# Shaping a minibinder against an Aha1-like domain

The starting design is an 87-residue helical minibinder that rests mainly its second and third helices against the target, an Activator of Hsp90 ATPase homologue 1/2-like C-terminal domain-containing protein from Bacteroidota.

Target sequence: MGFQDHKNKIVWKLHLASPRDTVFEALTTDAGRQRFWSEKTRESGGHIEFTFLNYPTEKCKILAKQAPKLFSLIYFGTEVTFELETTEDGGTDLTMTAITDNKALKYEMTAGWVSVMMAMKAALDFGVDLRNHHPDRTWDKGYLDN

Starting design: MRKYEEMTVEEIKEELLKAAKDVKTVQDGIRLALLFALYQFPDDPEKFEKFVDMFLERLVEKKRKKGYLTVGDVIEIAAEVLNELAQ

The two are predicted to dock like this:
């Protein structure tokens, strides 16, 4: 995984042991995104509707979908591009670029994107869903102490 | 925000728990821990990358062993990794 400090963008690089077609499918299908990104997505009419636990649904415009190497969308008002390159060992090098000139939110946006990409790597490479999917297993209901 | 090199594991956990008081999901807890680490390594992207790798490895291990994660698990692992990286 990697982090690069750029003036007008966030760039994060991630190696996945999973093949490029698998990574592309995980990013670009409703079933794939459901493994790591949100509770549910519905793709229709050039847009993806993201449904999150405890957040309003967000409709995001697809900018490009070039299988198996490039996926880009407007995500909560930010242009985000995923670029995939097959590695010699049969895995994938993913580069995520988010266009932003808002320095005040850059760290928060980086933390958000890295958390999503950690979840993707956990799901694809390790078969582990880091999320619980149980609304009642929150820290405010005592799970911190258990 | 105090520097993590000057904090014990328990002190880091206390800071993260204070910041996490309104967190509802494990994923939001993970995001919050990453944000804390980013503020600790503003000029050291390689150390942040190492934090992320260690953090992910331990989260996966904990989830496999326990079957679920709590925000408390996330905070404890993050604090332990930060403390180890301070050395």
């Amino acid at each position: 995984m990697g982090f690069q400090d750029h003036k007008n963008k966030i760039v994060w690089k991630l190696h996945l042991a999973s093949p490029r077609d698998t990574v592309f499918e995980a990013l670009t299908t409703d079933a794939g995104r459901q493994r790591f990104w949100s509770e549910k997505t519905r793709e229709s009419g050039g847009h993806i509707e993201f449904t999150f636990l405890n957040y309003p649904t967000e409709k995001c415009k697809i900018l490009a979908k070039q299988a198996p190497k490039l996926f880009s969308l407007i995500y909560f008002g930010t242009e985000v591009t995923f670029e995939l390159e097959t590695t010699e060992d049969g895995g994938t090098d993913l580069t995520m670029t988010a266009i932003t000139d808002n320095k005040a939110l850059k760290y928060e946006m980086t933390a958000g994107w890295v958390s999503v990409m950690m979840a993707m790597k956990a799901a694809l490479d390790f078969g582990v869903d880091l999320r619980n999917h149980h609304p009642d297993r929150t820290w405010d209901k005592g799970y911190l102490d258990n | 925000m105090r520097k993590y090199e000057e904090m014990t594991v328990e002190e880091i956990k206390e800071e993260l728990l204070k910041a996490a008081k309104d967190v509802k999901t494990v994923q939001d807890g993970i995001r919050l821990a990453l944000l804390f680490a980013l503020y600790q390594f503003p000029d050291d992207p390689e150390k942040f990358e190492k934090f992320v790798d260690m953090f992910l490895e331990r989260l996966v291990e904990k989830k496999r062993k326990k079957g679920y994660l709590t925000v408390g698990d996330v905070i404890e692992i993050a604090a332990e990794v930060l403390n180890e990286l301070a050395q």

On binder helix 2, I30, L34, L35, L38 and Y39 follow the target's helical surface from Y107 to M118. On helix 3, F48, V52, L56 and V60 run from target F3 and W12 across M118 to F126 and V128. Binder V71, on helix 4, meets target W139. All structures and effects on binding described here are computed, not measured.

## 1. V23→A/L34→V/P42→A

Predicted binding with V23→A/L34→V/P42→A improves. On helix 2, the shorter V34 keeps target A111 and V114 but gives up S115 and M118, while binder L35 gains A111. In the loops, A42 settles against target Y107 and A23 stays peripheral. Smaller side chains may let helix 2 seat better, though no replacement is tested alone. All three enter the baseline.

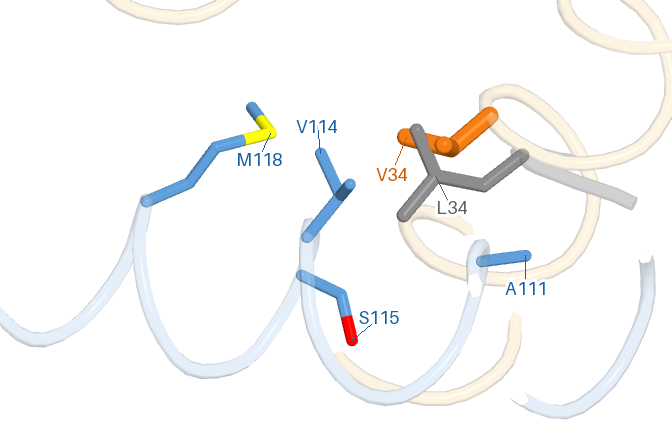
L34→V beside target A111, V114, S115 and M118, with the old side chain gray, the new one orange and target residues blue. These views use one predicted model apiece and draw its polar contacts as dashes; the text counts only contacts that most of the models share.

## 2. K24→Q/V26→I/L69→A

Introduced into the baseline, K24→Q/V26→I/L69→A produces a predicted loss in binding. Loop position 24 trades a salt bridge with target D140 and a backbone hydrogen bond with W139 for a hydrogen bond to N54. A69 leaves target L130, and both it and I26 contact target N132. These new contacts probably do not repay the lost ones, and the baseline stands.

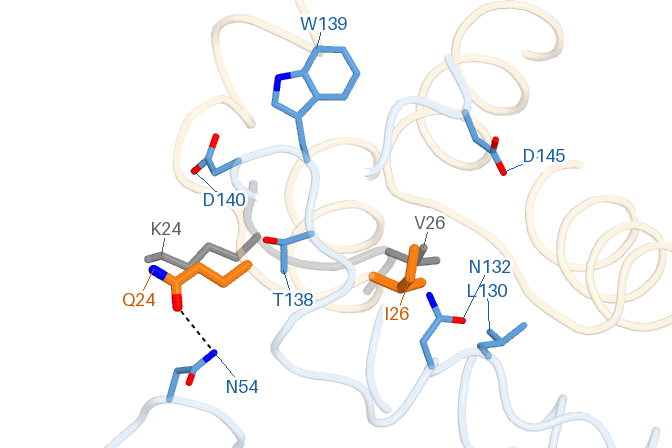
K24→Q/V26→I with target N54, N132, T138, W139 and D140.

## 3. K21→V/E49→D/R64→N

Here K21→V/E49→D/R64→N is examined, and modelled binding is diminished. On helix 3, R64 hydrogen-bonds to the backbone of target F126 and lies against V128, whereas the shorter N64 only grazes V128. Binder positions 21 and 49 make little contact either way, so lost reach at 64 is a plausible cause. Nothing is kept.

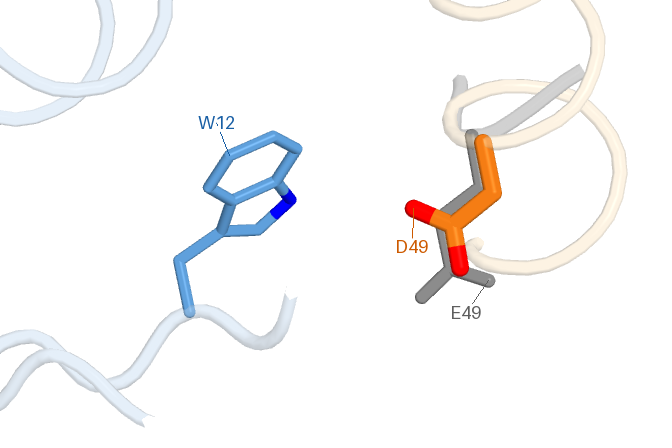
E49→D beside target W12.

## 4. R31→S/L35→K/P45→S

Basically, R31→S/L35→K/P45→S pushes predicted binding downward. K35 forms a salt bridge with target E108 but forfeits leucine's packing against Y107 and A111. S31 exchanges packing for a hydrogen bond to the backbone of target G112, and S45 meets target F3. Polar contacts seem a poor substitute for packing along this stretch of helix 2. The baseline stays.

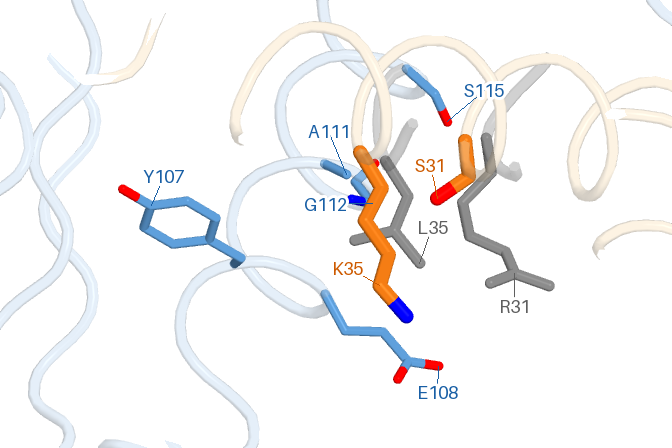
R31→S/L35→K with target Y107, E108, A111 and G112.

## 5. L35→Y/F48→E/V60→N

As a result of L35→Y/F48→E/V60→N, computed affinity decreases sharply. No reliable pose emerges, so only the old contacts offer clues. L35 covers target Y107 and A111, F48 sits among target F3, W12 and V114, and V60 meets target A122, F126 and V128. Burying a carboxylate and an amide in the latter two patches is probably costly. The set is dropped.

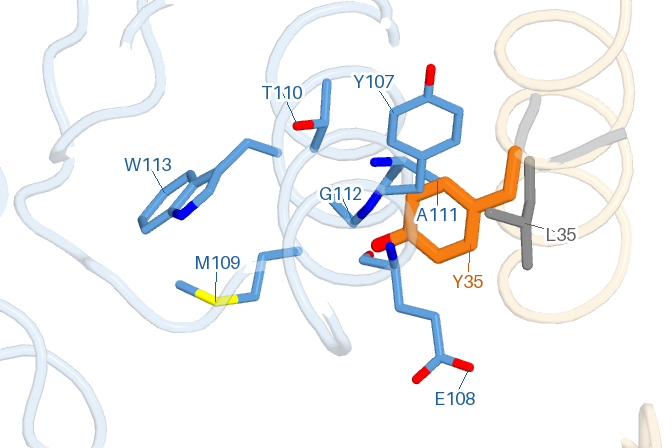
L35→Y, laid onto the earlier design's pose, with target Y107 through W113.

## 6. K21→R/L38→Y/Y39→E

Predicted binding with K21→R/L38→Y/Y39→E worsens greatly. Y38 keeps target Y107 and T110 but exchanges F3 and A111 for Q4. E39 still rests on target Y107, and R21 remains marginal. The ring at 38 may fit poorly, and an acid at 39 may repel target E108. None is carried forward.

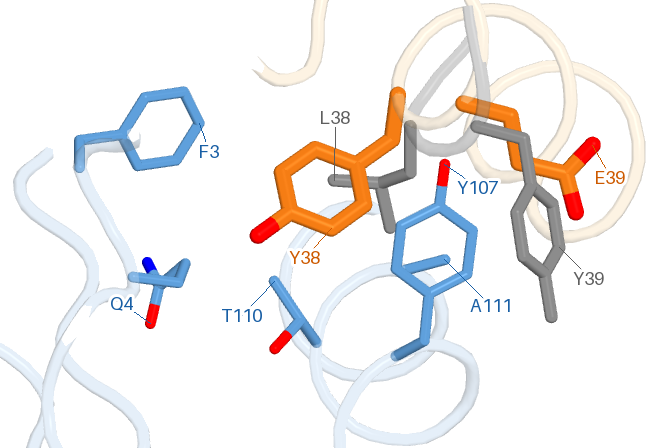
L38→Y/Y39→E with target F3, Q4, Y107, T110 and A111.

## 7. L17→K/Y39→R/K65→E

Introduced into the baseline, L17→K/Y39→R/K65→E produces a predicted gain in binding. On helix 2, R39 preserves the contact with target Y107 and adds a salt bridge to E108. Binder V26 and Q27 also gain hydrogen bonds to target N132. Positions 17 and 65 have no lasting target contact before or after, so arginine's long stem and positive charge are the likeliest explanation, though not an isolated one. All three join the baseline.

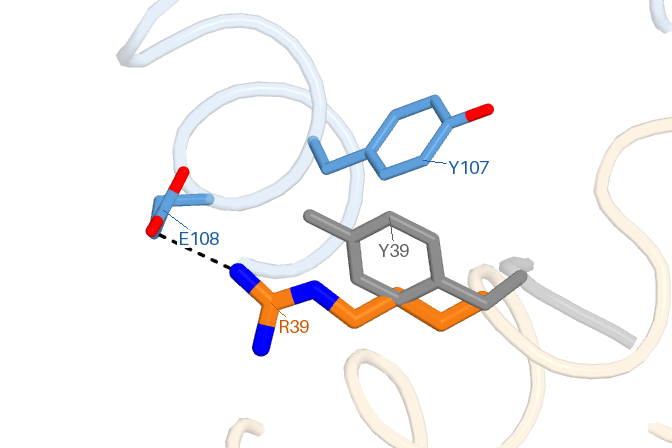
Y39→R with target Y107 and E108.

## 8. R39→Y/V52→W/F55→Y

This step examines R39→Y/V52→W/F55→Y, which strongly diminishes modelled binding. Y39 loses the salt bridge to target E108. On helix 3, W52 adds target L14 and K121 to valine's partners, and Y55 stays on target M118, which binder I30 loses. Despite its wider reach, tryptophan may crowd the centre of the interface. The baseline is unchanged.

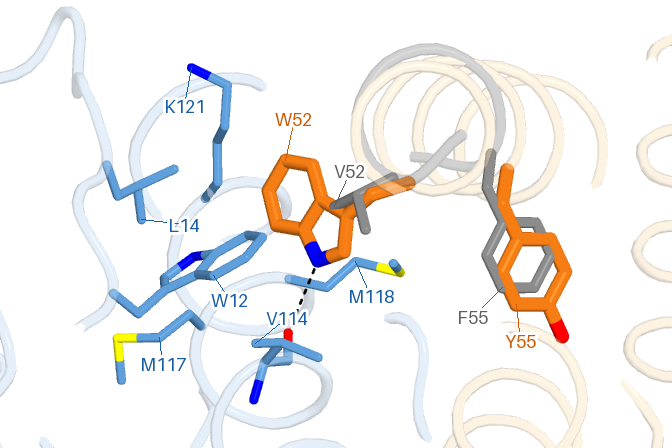
V52→W/F55→Y with target W12, L14, V114, M118 and K121.

## 9. K24→I/R64→Y/T70→R

K24→I/R64→Y/T70→R pushes predicted binding far downward. I24 retains target N54 and T138 but loses the D140 salt bridge and the W139 backbone bond, and binder A23 loses its backbone bond to target D140. R70 moves from target D145 and N146 to Y143 and L144, while Y64 preserves arginine's contacts. Loosened loop anchors are the likely cost. Nothing is kept.

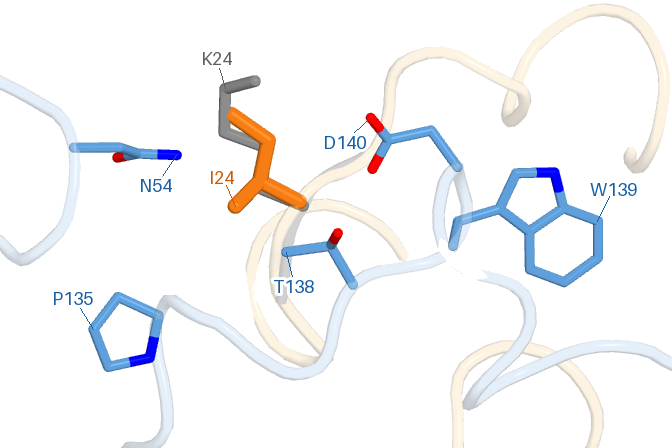
K24→I with target N54, T138, W139 and D140.

## 10. D22→H/L38→I/P45→M

With D22→H/L38→I/P45→M, computed affinity roughly holds. I38 keeps target Y107 and T110 and swaps F3 for A111. M45 extends from target F3 to M1 and W12, while binder E49 loses target G2 and F3. H22 stays at the margin. Gains and losses may cancel, and an aliphatic exchange at 38 appears tolerable. The baseline remains as it is.

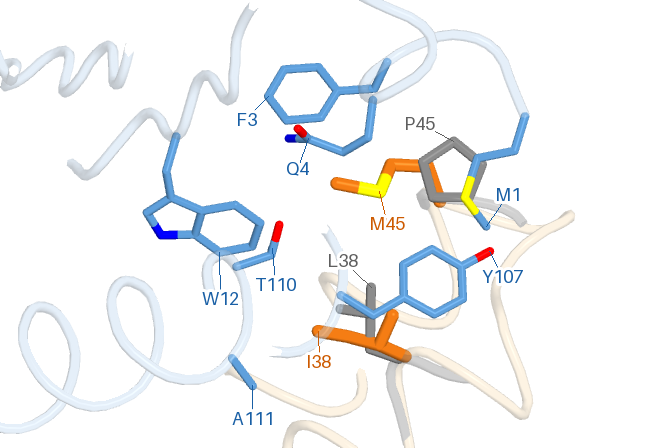
L38→I/P45→M with target M1, F3, W12, Y107, T110 and A111.

## 11. K24→R/L38→E/R64→L

Predicted binding with K24→R/L38→E/R64→L worsens greatly, and the binder cannot be placed with confidence. E38 would put a charge where leucine meets target F3, Y107 and T110, and the side chain of L64 cannot hydrogen-bond to target F126. Both are plausible causes, though R24 may contribute despite keeping its charge. The set is dropped.

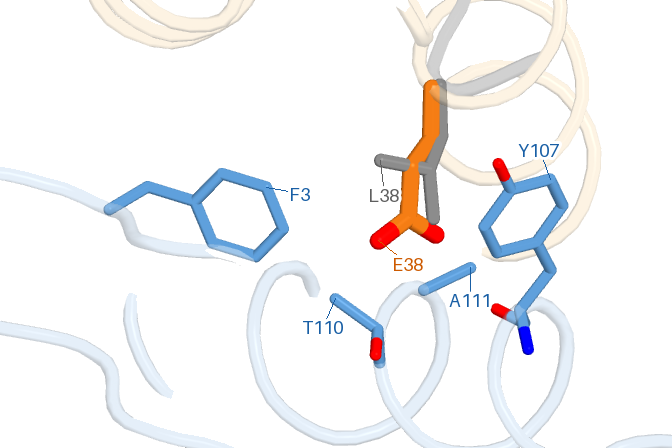
L38→E, laid onto the earlier design's pose, with target F3, Y107, T110 and A111.

## 12. A20→L/K21→R/R31→L

Introduced into the baseline, A20→L/K21→R/R31→L produces a large predicted loss in binding. Position 31 moves from target G112 to A111 and V114, and positions 20 and 21 no longer brush target W139. The binder shifts, losing contacts at A23 and K24. Leucine may draw helix 2 into a position that the preceding loop cannot follow. The baseline stands.

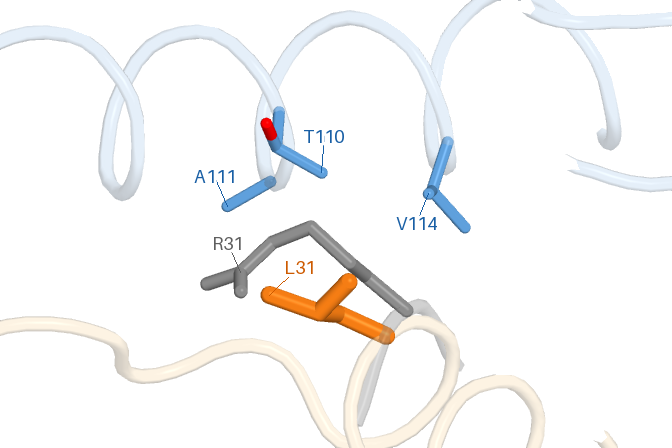
R31→L, with the old binder laid onto the new pose, beside target T110, A111 and V114.

## 13. F48→M/L56→V/V71→A

Here F48→M/L56→V/V71→A is examined, and modelled binding is much diminished. M48 keeps only target W12, losing F3 and V114. A71 leaves target W139, and its backbone bond switches from N146 to G142. V56 adds target A122 and F126, but in a shifted pose. Trimming these hydrophobic side chains probably removes support that positions the binder. None is carried forward.

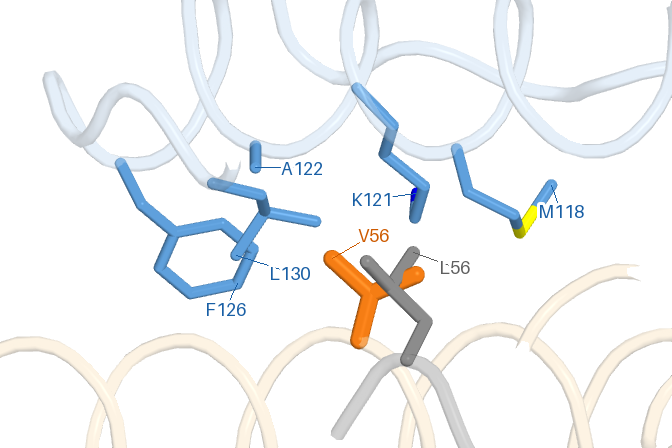
L56→V with target M118, K121, A122 and F126.

## 14. A20→L/E49→I/L69→W

Basically, A20→L/E49→I/L69→W pushes predicted binding steeply downward, leaving no dependable pose. In the baseline, E49 lies against target G2, F3 and W12 and hydrogen-bonds to the F3 backbone, L69 covers target L130, and A20 grazes target W139. Added bulk or the lost polar group could matter, but the contacts cannot settle which. The baseline stays.

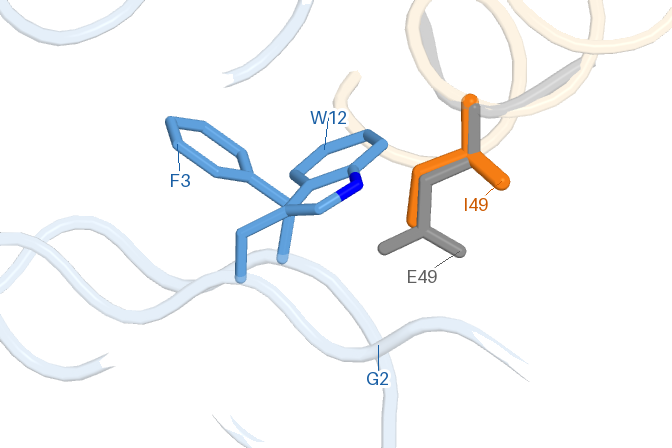
E49→I, laid onto the earlier design's pose, with target G2, F3 and W12.

## 15. I30→L/P45→V/V71→E

As a result of I30→L/P45→V/V71→E, computed affinity decreases sharply. E71 abandons target W139 and N146 for G142, and the pose shifts. L30 keeps target M118 but trades L130 for S115 and L144, while V45 stays on target F3. The parallel with step 13 suggests that valine against the tryptophan ring helps hold the binder in place. Nothing is kept.

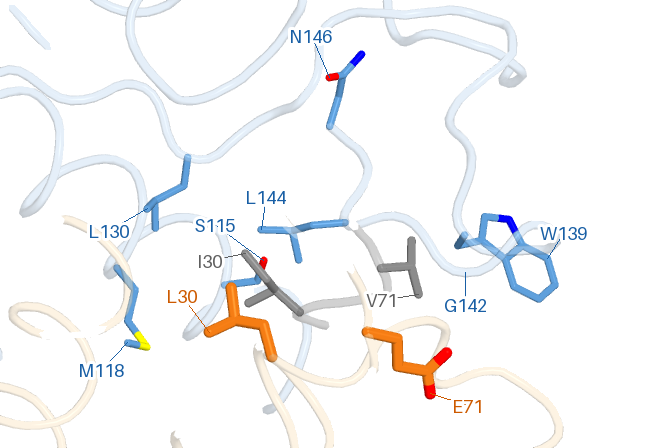
I30→L/V71→E with target M118, L130, W139, G142, L144 and N146.

## 16. R39→I/L69→E/I75→H

Predicted binding with R39→I/L69→E/I75→H worsens greatly. I39 loses target Y107 and E108, E69 leaves target L130 and only skims L144, and H75 on helix 4 loses target W139. Binder Y4 picks up target E108, but that apparently cannot offset a lost salt bridge and lost hydrophobic packing. The set is dropped.

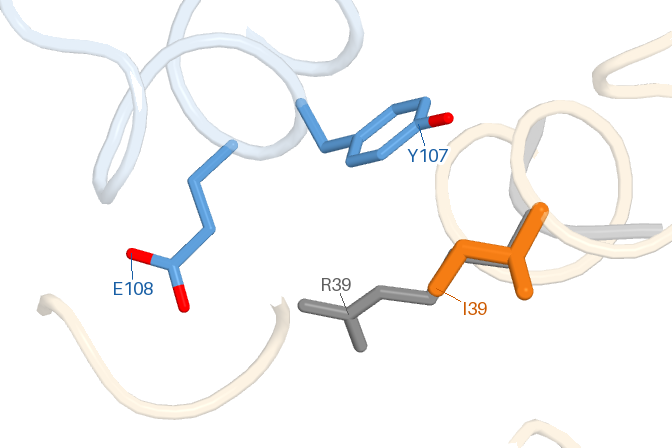
R39→I with target Y107 and E108.

## 17. D28→E/F48→S/V60→L

Introduced into the baseline, D28→E/F48→S/V60→L produces a large predicted loss in binding, with no trustworthy pose. Serine cannot fill the space F48 occupies among target F3, W12 and V114, and L60 may overfill the site at target A122, F126 and V128. D28 only brushes target Y55, so its replacement seems less likely to matter. None is carried forward.

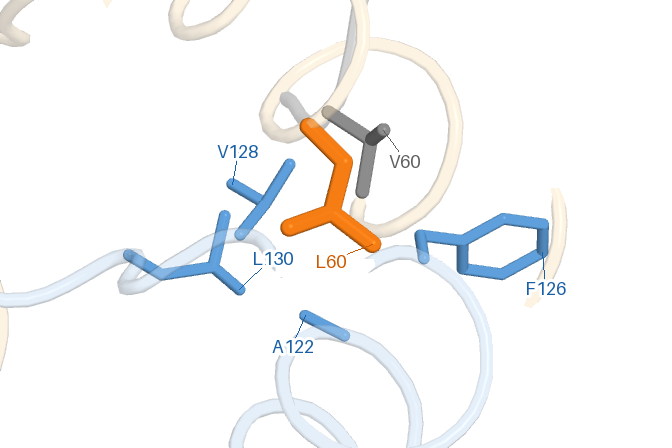
V60→L, laid onto the earlier design's pose, with target A122, F126, V128 and L130.

## The best design

The best design comes from step 7 and carries L17→K/V23→A/L34→V/Y39→R/P42→A/K65→E. It is predicted to bind far better than the start, with a confidently modelled interface.

Final sequence: MRKYEEMTVEEIKEELKKAAKDAKTVQDGIRLAVLFALRQFADDPEKFEKFVDMFLERLVEKKREKGYLTVGDVIEIAAEVLNELAQ

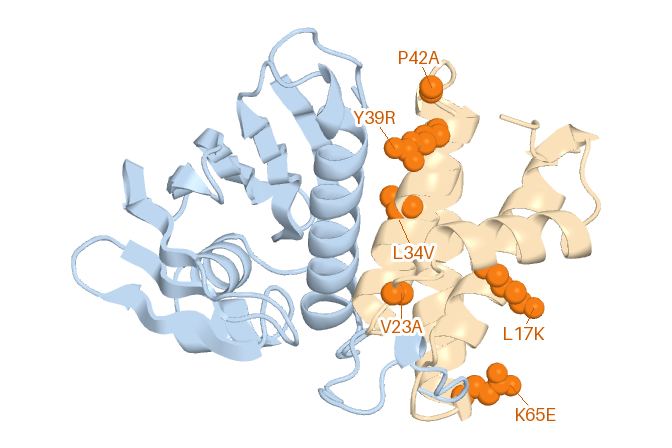
The final complex, with the target pale blue, the binder pale orange and side chains that differ from the start as orange spheres.

## What this target wants

Because replacements come in groups, preferences at single positions are inferences. The predictions favor a closely fitted hydrophobic face. On binder helix 2, that means aliphatic I30, V34, L35 and leucine or isoleucine at 38, along target Y107 to M118. On helix 3, it means aromatic F48 against target F3 and W12, followed by moderately sized V52, L56 and V60. Binder L69 covers target L130, while V71 and I75 cover target W139.

Around that face, the predictions favor binder R39 paired with target E108, K24 paired with target D140, and a long hydrogen-bond donor at 64 reaching the backbone of target F126. They disfavor charged or small polar residues at the hydrophobic positions, bulky rings at 38 or 52, and changes that pull the binder's A23–K24 loop off the target, even when new contacts appear elsewhere.